Scientist: The binder covers a largely nonpolar face of limonene-1,2-epoxide hydrolase, made mostly of strands and edged by loops and charged side chains. These are the sequences.

Target: MTRPVDPDQIVRDFSAAWGRADLDYIMDAFAEDAVYHNMPMQPLEGKVAIRAGIEAFLKQSPGGIDFEIVNQVSAGSLVMNERVDTFENEGSKTAAAVAGFFEIDAEGKIKIWRDYFDMGAFQAS

Starting binder: MEKVSKKTIDKMKRLASKMLRKVYRSIGYEDVYDFFKERLSKLENAEEIKEFLKEDLREWFRERREQ

Backbone model:
């Protein structure tokens, strides 16, 4: 018996996996044809490109990246959140305000993930 | 059949507005937010909000940068 898909919880569990640098969990959460798009960067299409991008992020922050969900709302396949993402940068913690949009498919996989953030704040703080 | 309440839709719109404003202000285009807030205010259900958020905001950014 399959559980009903719960997009809100899926994104919360996905977010927690980043904090423990659980690459296998993170990658399993994506649909095969998923698009991961950090605005204003290039979109990552498909799990091969997505894995490479996430590996680079986690290599830069080997203790993981803490996703603090400040607000989250969902309806149907849509999940939207406001987060503060904290990552390590050469022994210092850097926090970035991020707005996230997720589309979850009927199988409970992330089909689309867009993050909107200030690139300057991400790099300059 | 469960339906998304108007209260929930209004909350999504308020959150989307706050999220979009923060992101666009941080890159110097706060008036882009005013444009999208007007469009967002006319949406009546979650599917419309989802489709609005899936629009290619880069086209709007490109037009502003060319000015």
């Amino acid at each position: 018996m399959t559980r009903p898909v719960d997009p809100d919880q899926i994104v919360r569990d996905f977010s927690a996996a980043w904090g423990r640098a659980d690459l296998d969990y993170i990658m399993d959460a994506f649909a095969e044809d998923a698009v991961y798009h950090n605005m204003p960067m290039q979109p990552l299409e498909g799990k091969v490109a997505i894995r490479a991008g996430i590996e680079a992020f986690l290599k830069q922050s080997p203790g993981g990246i803490d996703f603090e969900i400040v607000n989250q709302v969902s309806a149907g396949s849509l999940v939207m959140n406001e987060r503060v993402d904290t990552f390590e940068n050469e022994g210092s913690k850097t926090a970035a305000a991020v707005a996230g949009f997720f589309e979850i498919d009927a199988e409970g996989k992330i089909k689309i993930w867009r993050d909107y953030f200030d690139m300057g704040a991400f790099q300059a703080s | 059949m469960e339906k998304v309440s108007k209260k929930t839709i209004d909350k999504m719109k308020r959150l989307a507005s706050k999220m979009l404003r923060k992101v666009y202000r941080s890159i110097g285009y706060e008036d882009v937010y005013d444009f999208f807030k007007e469009r967002l205010s006319k949406l009546e259900n979650a599917e419309e909000i989802k489709e609005f958020l899936k629009e290619d905001l880069r086209e709007w950014f490109r037009e502003r940068r060319e000015q």

How do they fit together?

Colleague: The binder's helix 1 lies across target V73, M80, A99 and Y116, while helix 3 meets target L78, F101 and E103. All structures and binding effects here are computed predictions, however plausible, and none is measured.

Scientist: Each variant changes the working design, our best binder so far. What does A16G+K54R do?

Colleague: Predicted affinity falls, and no reliable pose emerges. In helix 1, A16 only grazes target M80, but glycine may loosen the helix. In helix 3, K54 pairs with target E103 and touches F101. Arginine preserves the charge but may fit differently.

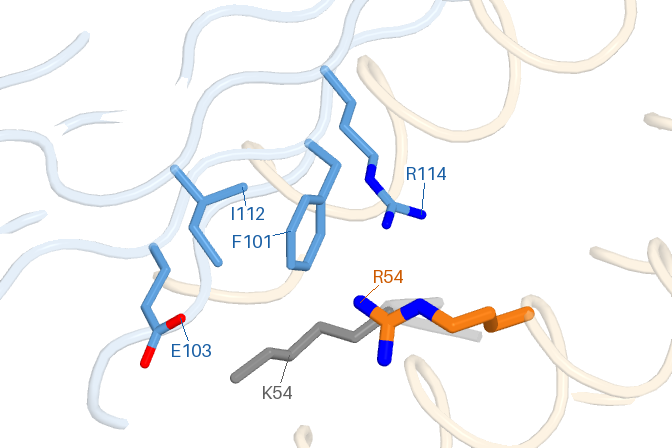
K54R, overlaid on the earlier pose, near target F101, E103, I112 and R114, with the old side chain gray, the new orange and target residues blue. Each close-up shows one of several predicted models, with close polar atoms joined by dashes; only those that persist from model to model count as bonds in the text.

Scientist: And M12L+L53F+L57R?

Colleague: Predicted affinity falls, with the binder's placement uncertain. M12 in helix 1 rests against target V73, A75, L78 and M80, and L53 in helix 3 against target F101. Branching or extra bulk could disturb these fits. L57 in helix 4 has no lasting target contact, though charge there might unsettle the fold.

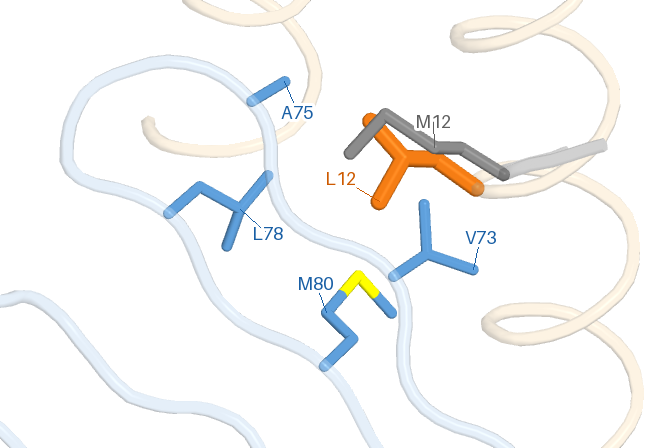
M12L beside target V73, A75, L78 and M80.

Scientist: What about M19T+L20A in helix 1?

Colleague: There is a fall in predicted affinity and no dependable pose. M19 reaches target M80, N81, A99 and G100, which short, polar threonine probably cannot cover. L20 makes no consistent target contact but may support the fold.

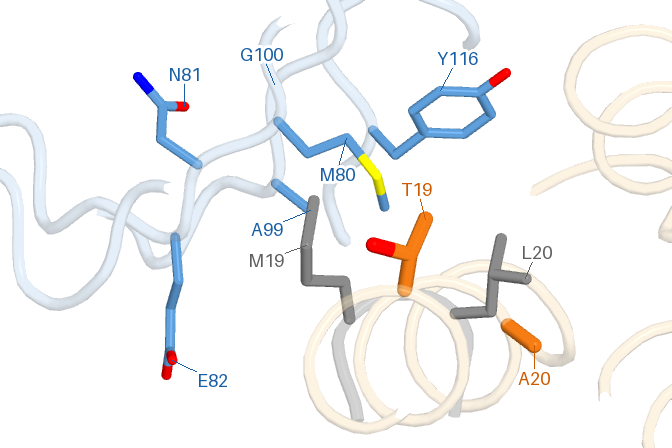
M19T+L20A near target M80, A99, G100 and Y116.

Scientist: How does R14Y+A46P fare?

Colleague: Predicted affinity rises, making this the working design. In helix 1, Y14 brushes target E82, where R14 had no stable contact. In helix 3, A46 skims target A75 and L78, whereas proline's ring settles against A75. Binder L15 and K18 also gain contact with E82, and K11 with target N71. Snugger seating may explain the gain, though neither change is isolated.

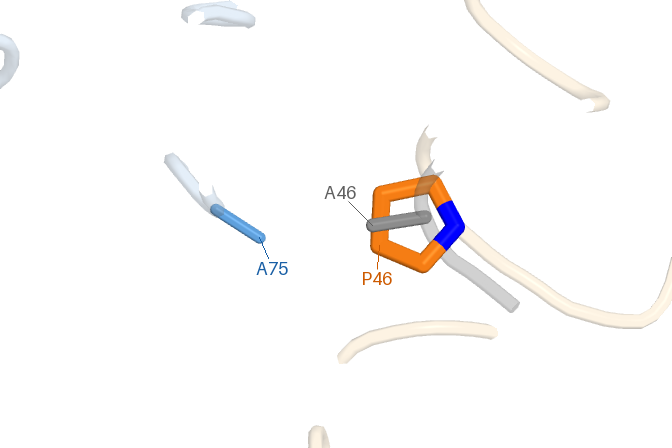
A46P next to target A75.

Scientist: What happens with M19A+V23I in helix 1?

Colleague: Predicted affinity falls sharply, leaving no trustworthy pose. M19 now spans target M80, A99, G100, F101 and Y116, and alanine would leave much of that patch bare. Isoleucine also adds bulk where V23 meets Y116.

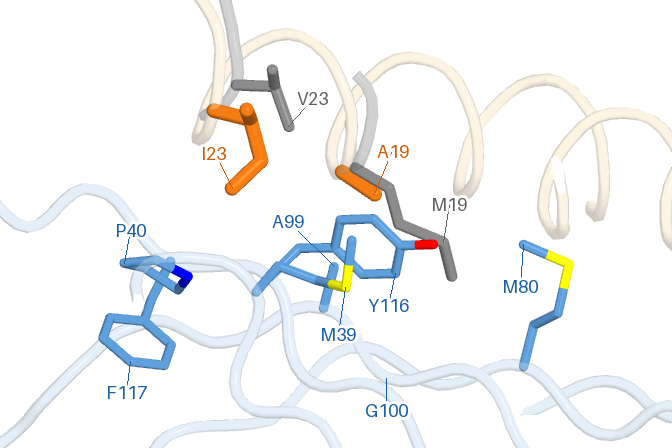
M19A+V23I near target M80, A99, G100 and Y116.

Scientist: And M12Y+R58L?

Colleague: The predicted affinity falls a long way, and the pose is unresolved. Tyrosine puts a rigid ring where flexible M12 follows the target surface from V73 to M80. Leucine cannot make the side-chain hydrogen bond that R58, in helix 4, gives the target's M39 backbone. Either could matter.

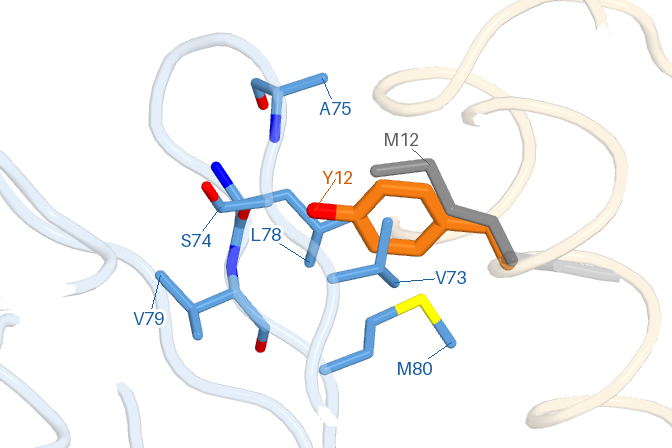
M12Y, overlaid on the earlier pose, beside target V73, A75, L78 and M80.

Scientist: What comes of L15I+M19L in helix 1?

Colleague: Predicted affinity falls, without a convincing pose. L15 lies against target M80, N81 and E82, beside the patch under M19. Both replacements stay hydrophobic but branch differently, suggesting that shape matters too.

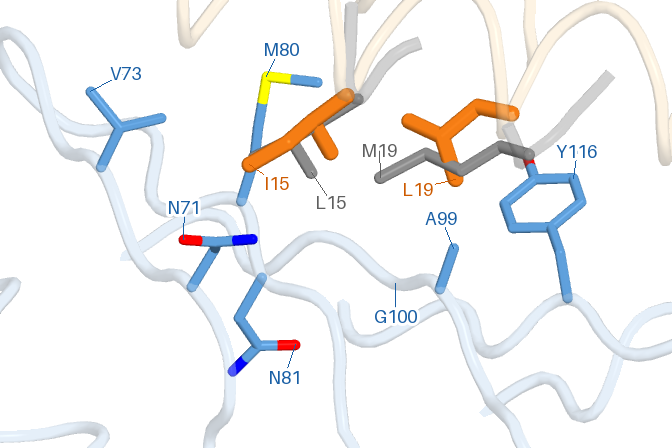
L15I+M19L near target V73, M80, A99 and Y116.

Scientist: How about K54Q+E55R?

Colleague: Here predicted affinity falls. Q54 still touches target F101 but loses lysine's salt bridge to E103, its contact with I112 and a backbone hydrogen bond to R114. In the adjoining binder loop, E55 grazes target R114, while R55 finds no regular partner. Losing one charge pair and putting like charges near each other could both hurt.

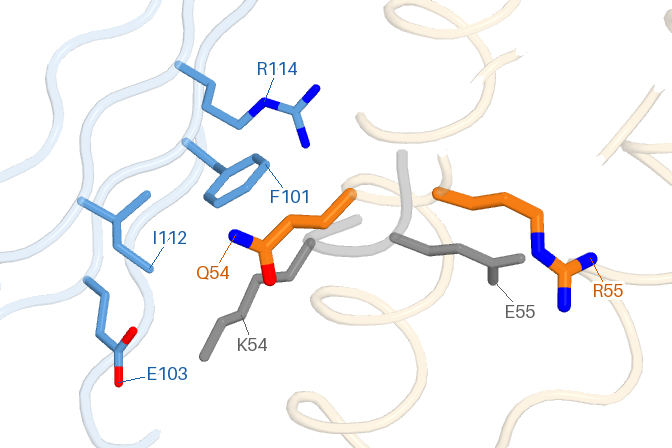
K54Q+E55R near target F101, E103, I112 and R114.

Scientist: What does K22F+V23E do in helix 1?

Colleague: It brings a rise in predicted affinity and becomes the working design. Like K22, F22 contacts target A99, Y116 and F117, but it trades V98 for A97 and D118. A ring plausibly suits this partly aromatic patch. E23 retains valine's contact with target Y116 and extends to M39. Binder Y14 also gains a hydrogen bond to target E82, so the credit is hard to divide.

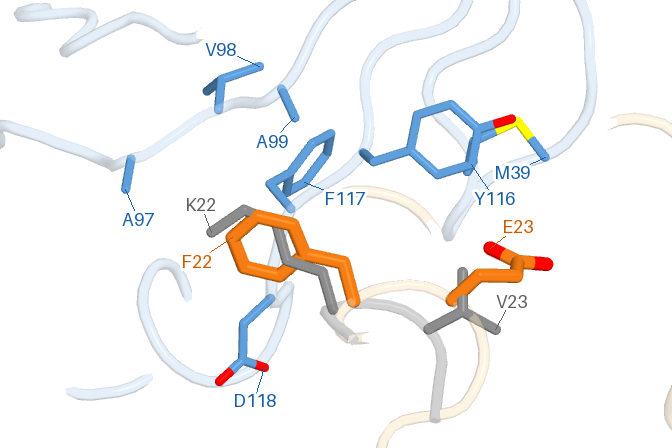
K22F+V23E against target M39, A99, Y116, F117 and D118.

Scientist: And M12Y+K18N+M19V, all in helix 1?

Colleague: Predicted affinity falls steeply. Y12 keeps methionine's contacts and adds hydrogen bonds to the target backbone at A75 and L78. However, N18 loses lysine's salt bridge to target E82, and V19 retains only Y116 from methionine's patch. Those losses probably outweigh any benefit from the new bonds.

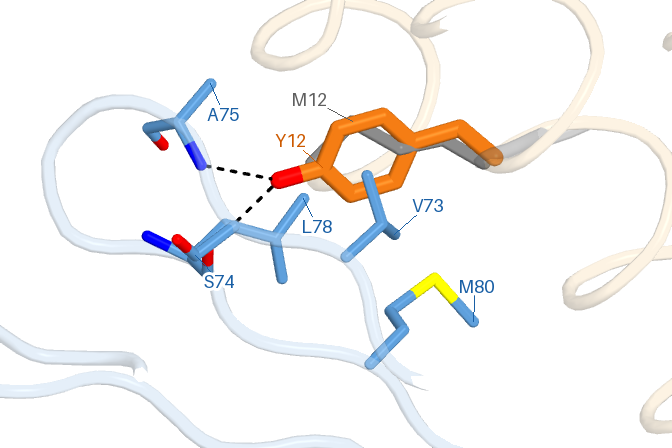
M12Y against target V73, S74, A75, L78 and M80.

Scientist: What about K11M+R58Y?

Colleague: Predicted affinity falls. In helix 1, M11 keeps lysine's contact with target V73 and adds N71. R58 has no persistent partner in this design, whereas Y58 hydrogen-bonds to target H37 and touches M39 and R114. Binder V4 and M12 lose target A75, but overall the contacts do not clearly explain the decline.

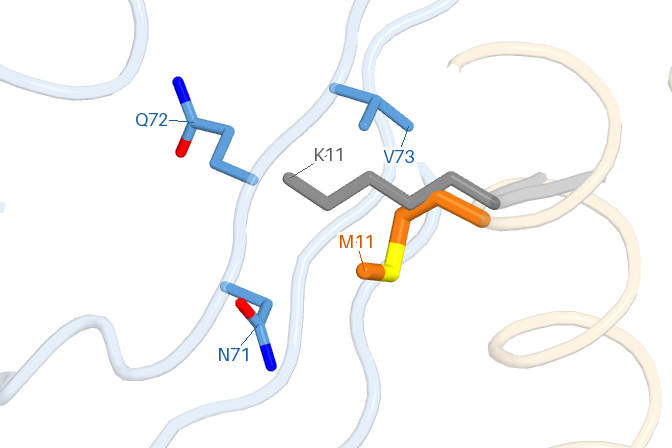
K11M beside target N71, Q72 and V73.

Scientist: How does A16D+K18E turn out in helix 1?

Colleague: The fall in predicted affinity is large, and no pose is credible. Glutamate replaces K18's attraction to target E82 with likely repulsion. Aspartate puts charge near nonpolar target M80, where A16 sits, and is also a poor helix former.

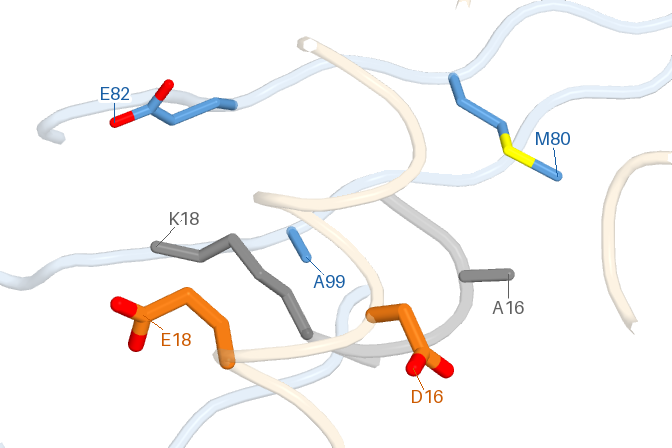
A16D+K18E near target M80, E82 and A99.

Scientist: And E2P+V4W+S26N?

Colleague: Predicted affinity rises, and all three enter the working design. In the binder's opening loop, P2 gives up glutamate's hydrogen bond to the target's G76 backbone, while W4 extends valine's coverage of A75 to G76. In helix 1, S26 has no firm contact by now, but N26 hydrogen-bonds to the target backbone at F117 and M119. The broad ring and the amide may each secure one end of the interface.

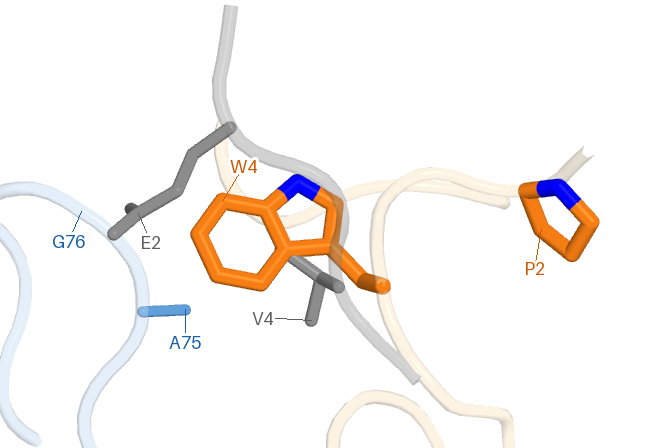
E2P+V4W beside target A75 and G76.

Scientist: What happens with L15I+R58Y?

Colleague: Predicted affinity falls heavily. I15 holds target M80 and N81 but loses leucine's contact with E82, and binder E23 loses target M39. Y58 again reaches target H37, M39 and R114. Isoleucine's branch near the backbone may fit poorly, consistent with the earlier L15I variant, but tyrosine could also be responsible.

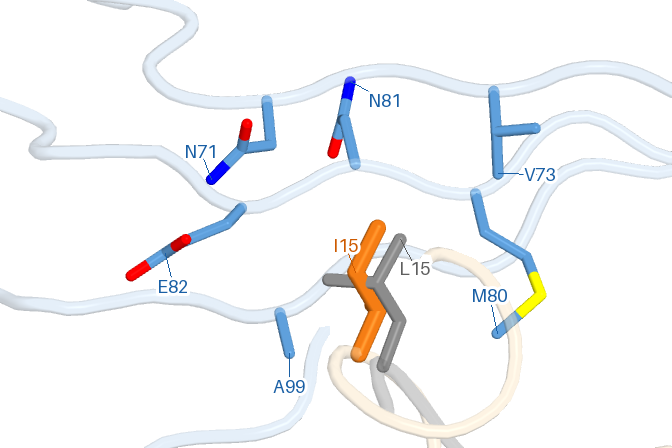
L15I near target M80, N81 and E82.

Scientist: And K11M+R58Y on this working design?

Colleague: This time predicted affinity falls by a wide margin. M11 again adds target N71, and Y58 finds the same partners. The contacts offer no explanation. Each variant containing R58Y does worse, though that change never appears alone.

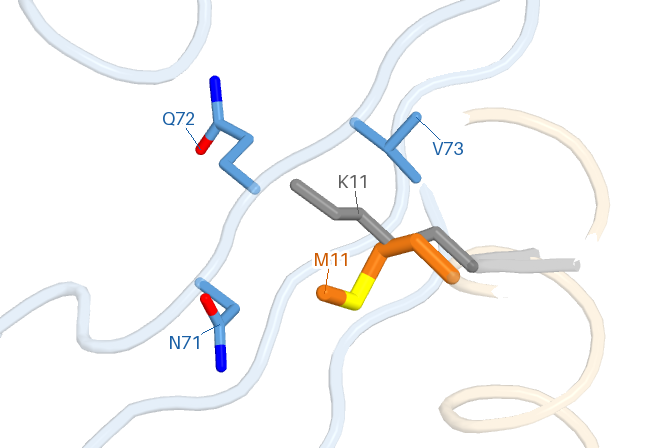
K11M next to target N71, Q72 and V73.

Scientist: What does W4L+E23F give?

Colleague: A fall in predicted affinity. L4 keeps target A75 but loses tryptophan's contact with G76. F23 touches target M39 and Y116 just as E23 does, so its ring gains no new partner. Reduced coverage of the target loop may be the cost.

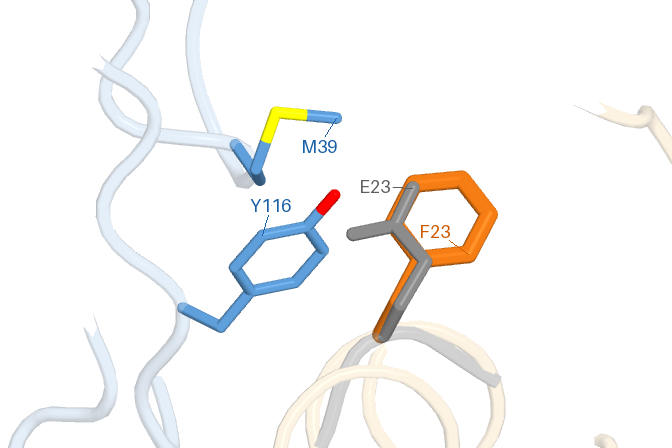
E23F against target M39 and Y116.

Scientist: How about W4V+K50Y?

Colleague: Predicted affinity falls markedly. V4 only skims target A75 and misses G76. In helix 3, Y50 keeps lysine's contacts with target L78 and F101 but replaces the salt bridge to E103 with a hydrogen bond. Both the smaller loop side chain and the missing charge plausibly contribute.

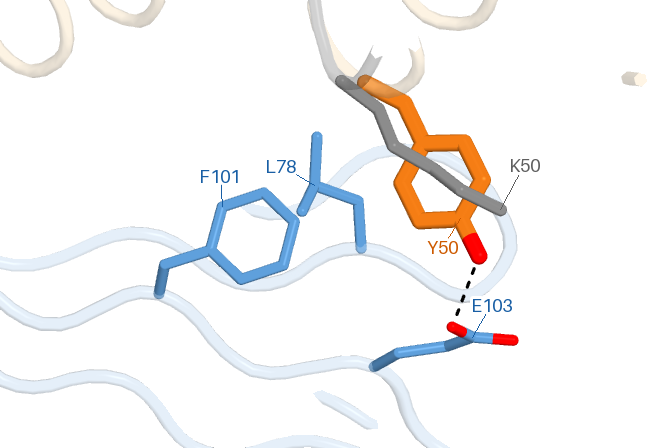
K50Y beside target L78, F101 and E103.

Scientist: And K18R+M19Q?

Colleague: Predicted affinity falls substantially. R18 preserves the salt bridge to target E82. Q19 keeps target A99 and Y116 and hydrogen-bonds to the G100 backbone, but loses methionine's contacts with M80 and F101. A polar amide on this greasy patch is the likelier cause, although arginine's effect cannot be separated.

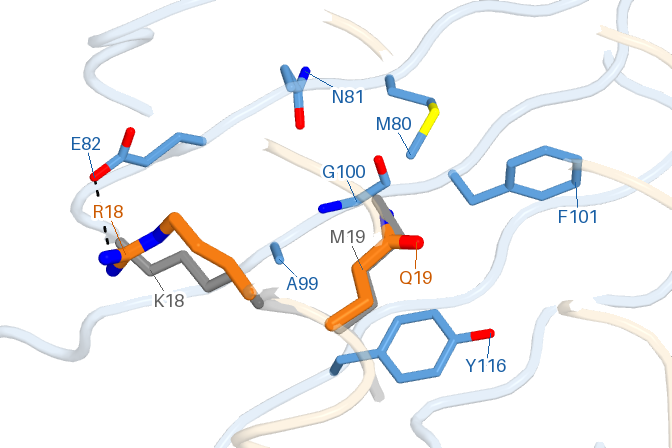
K18R+M19Q near target M80, E82, G100, F101 and Y116.

Scientist: Which design comes out best overall?

Colleague: The one carrying E2P+V4W+R14Y+K22F+V23E+S26N+A46P. Its predicted affinity is far above the starting binder's, and its interface is modelled with confidence.

Its sequence is: MPKWSKKTIDKMKYLASKMLRFEYRNIGYEDVYDFFKERLSKLENPEEIKEFLKEDLREWFRERREQ

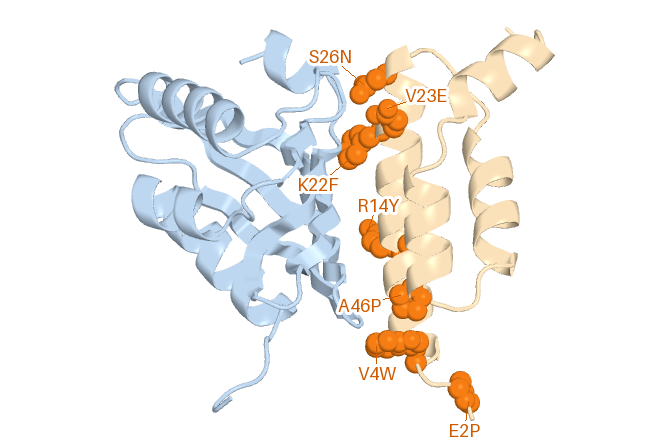
The final complex, with the target pale blue, the binder pale orange and side chains that differ from the start as orange spheres.

Scientist: So what does this target want from a binder?

Colleague: The predictions favor a hydrophobic center with well-matched shapes. Binder M12 covers target V73, A75, L78 and M80, L15 adjoins M80, and M19 stretches from M80 to Y116. Flexible methionine seems especially suited to position 19, since every variant replacing it does worse. Binder L53 adds nonpolar contact with target F101.

Around that center, they favor positive charge at binder 18, facing target E82, and at binder 50 and 54, near target E103. At the edges, they favor rings: binder W4 and P46 by target A75, Y14 by target E82, and F22 by target Y116 and F117. Binder E23 reaches target M39, and N26 offers an amide to the target backbone.

The changes came in groups, so individual preferences remain inferences. Still, the predictions argue against shrinking, branching or adding polarity to the central side chains, removing those positive charges, putting acids at binder 16 and 18, or accepting a change such as R58Y simply because it adds contacts.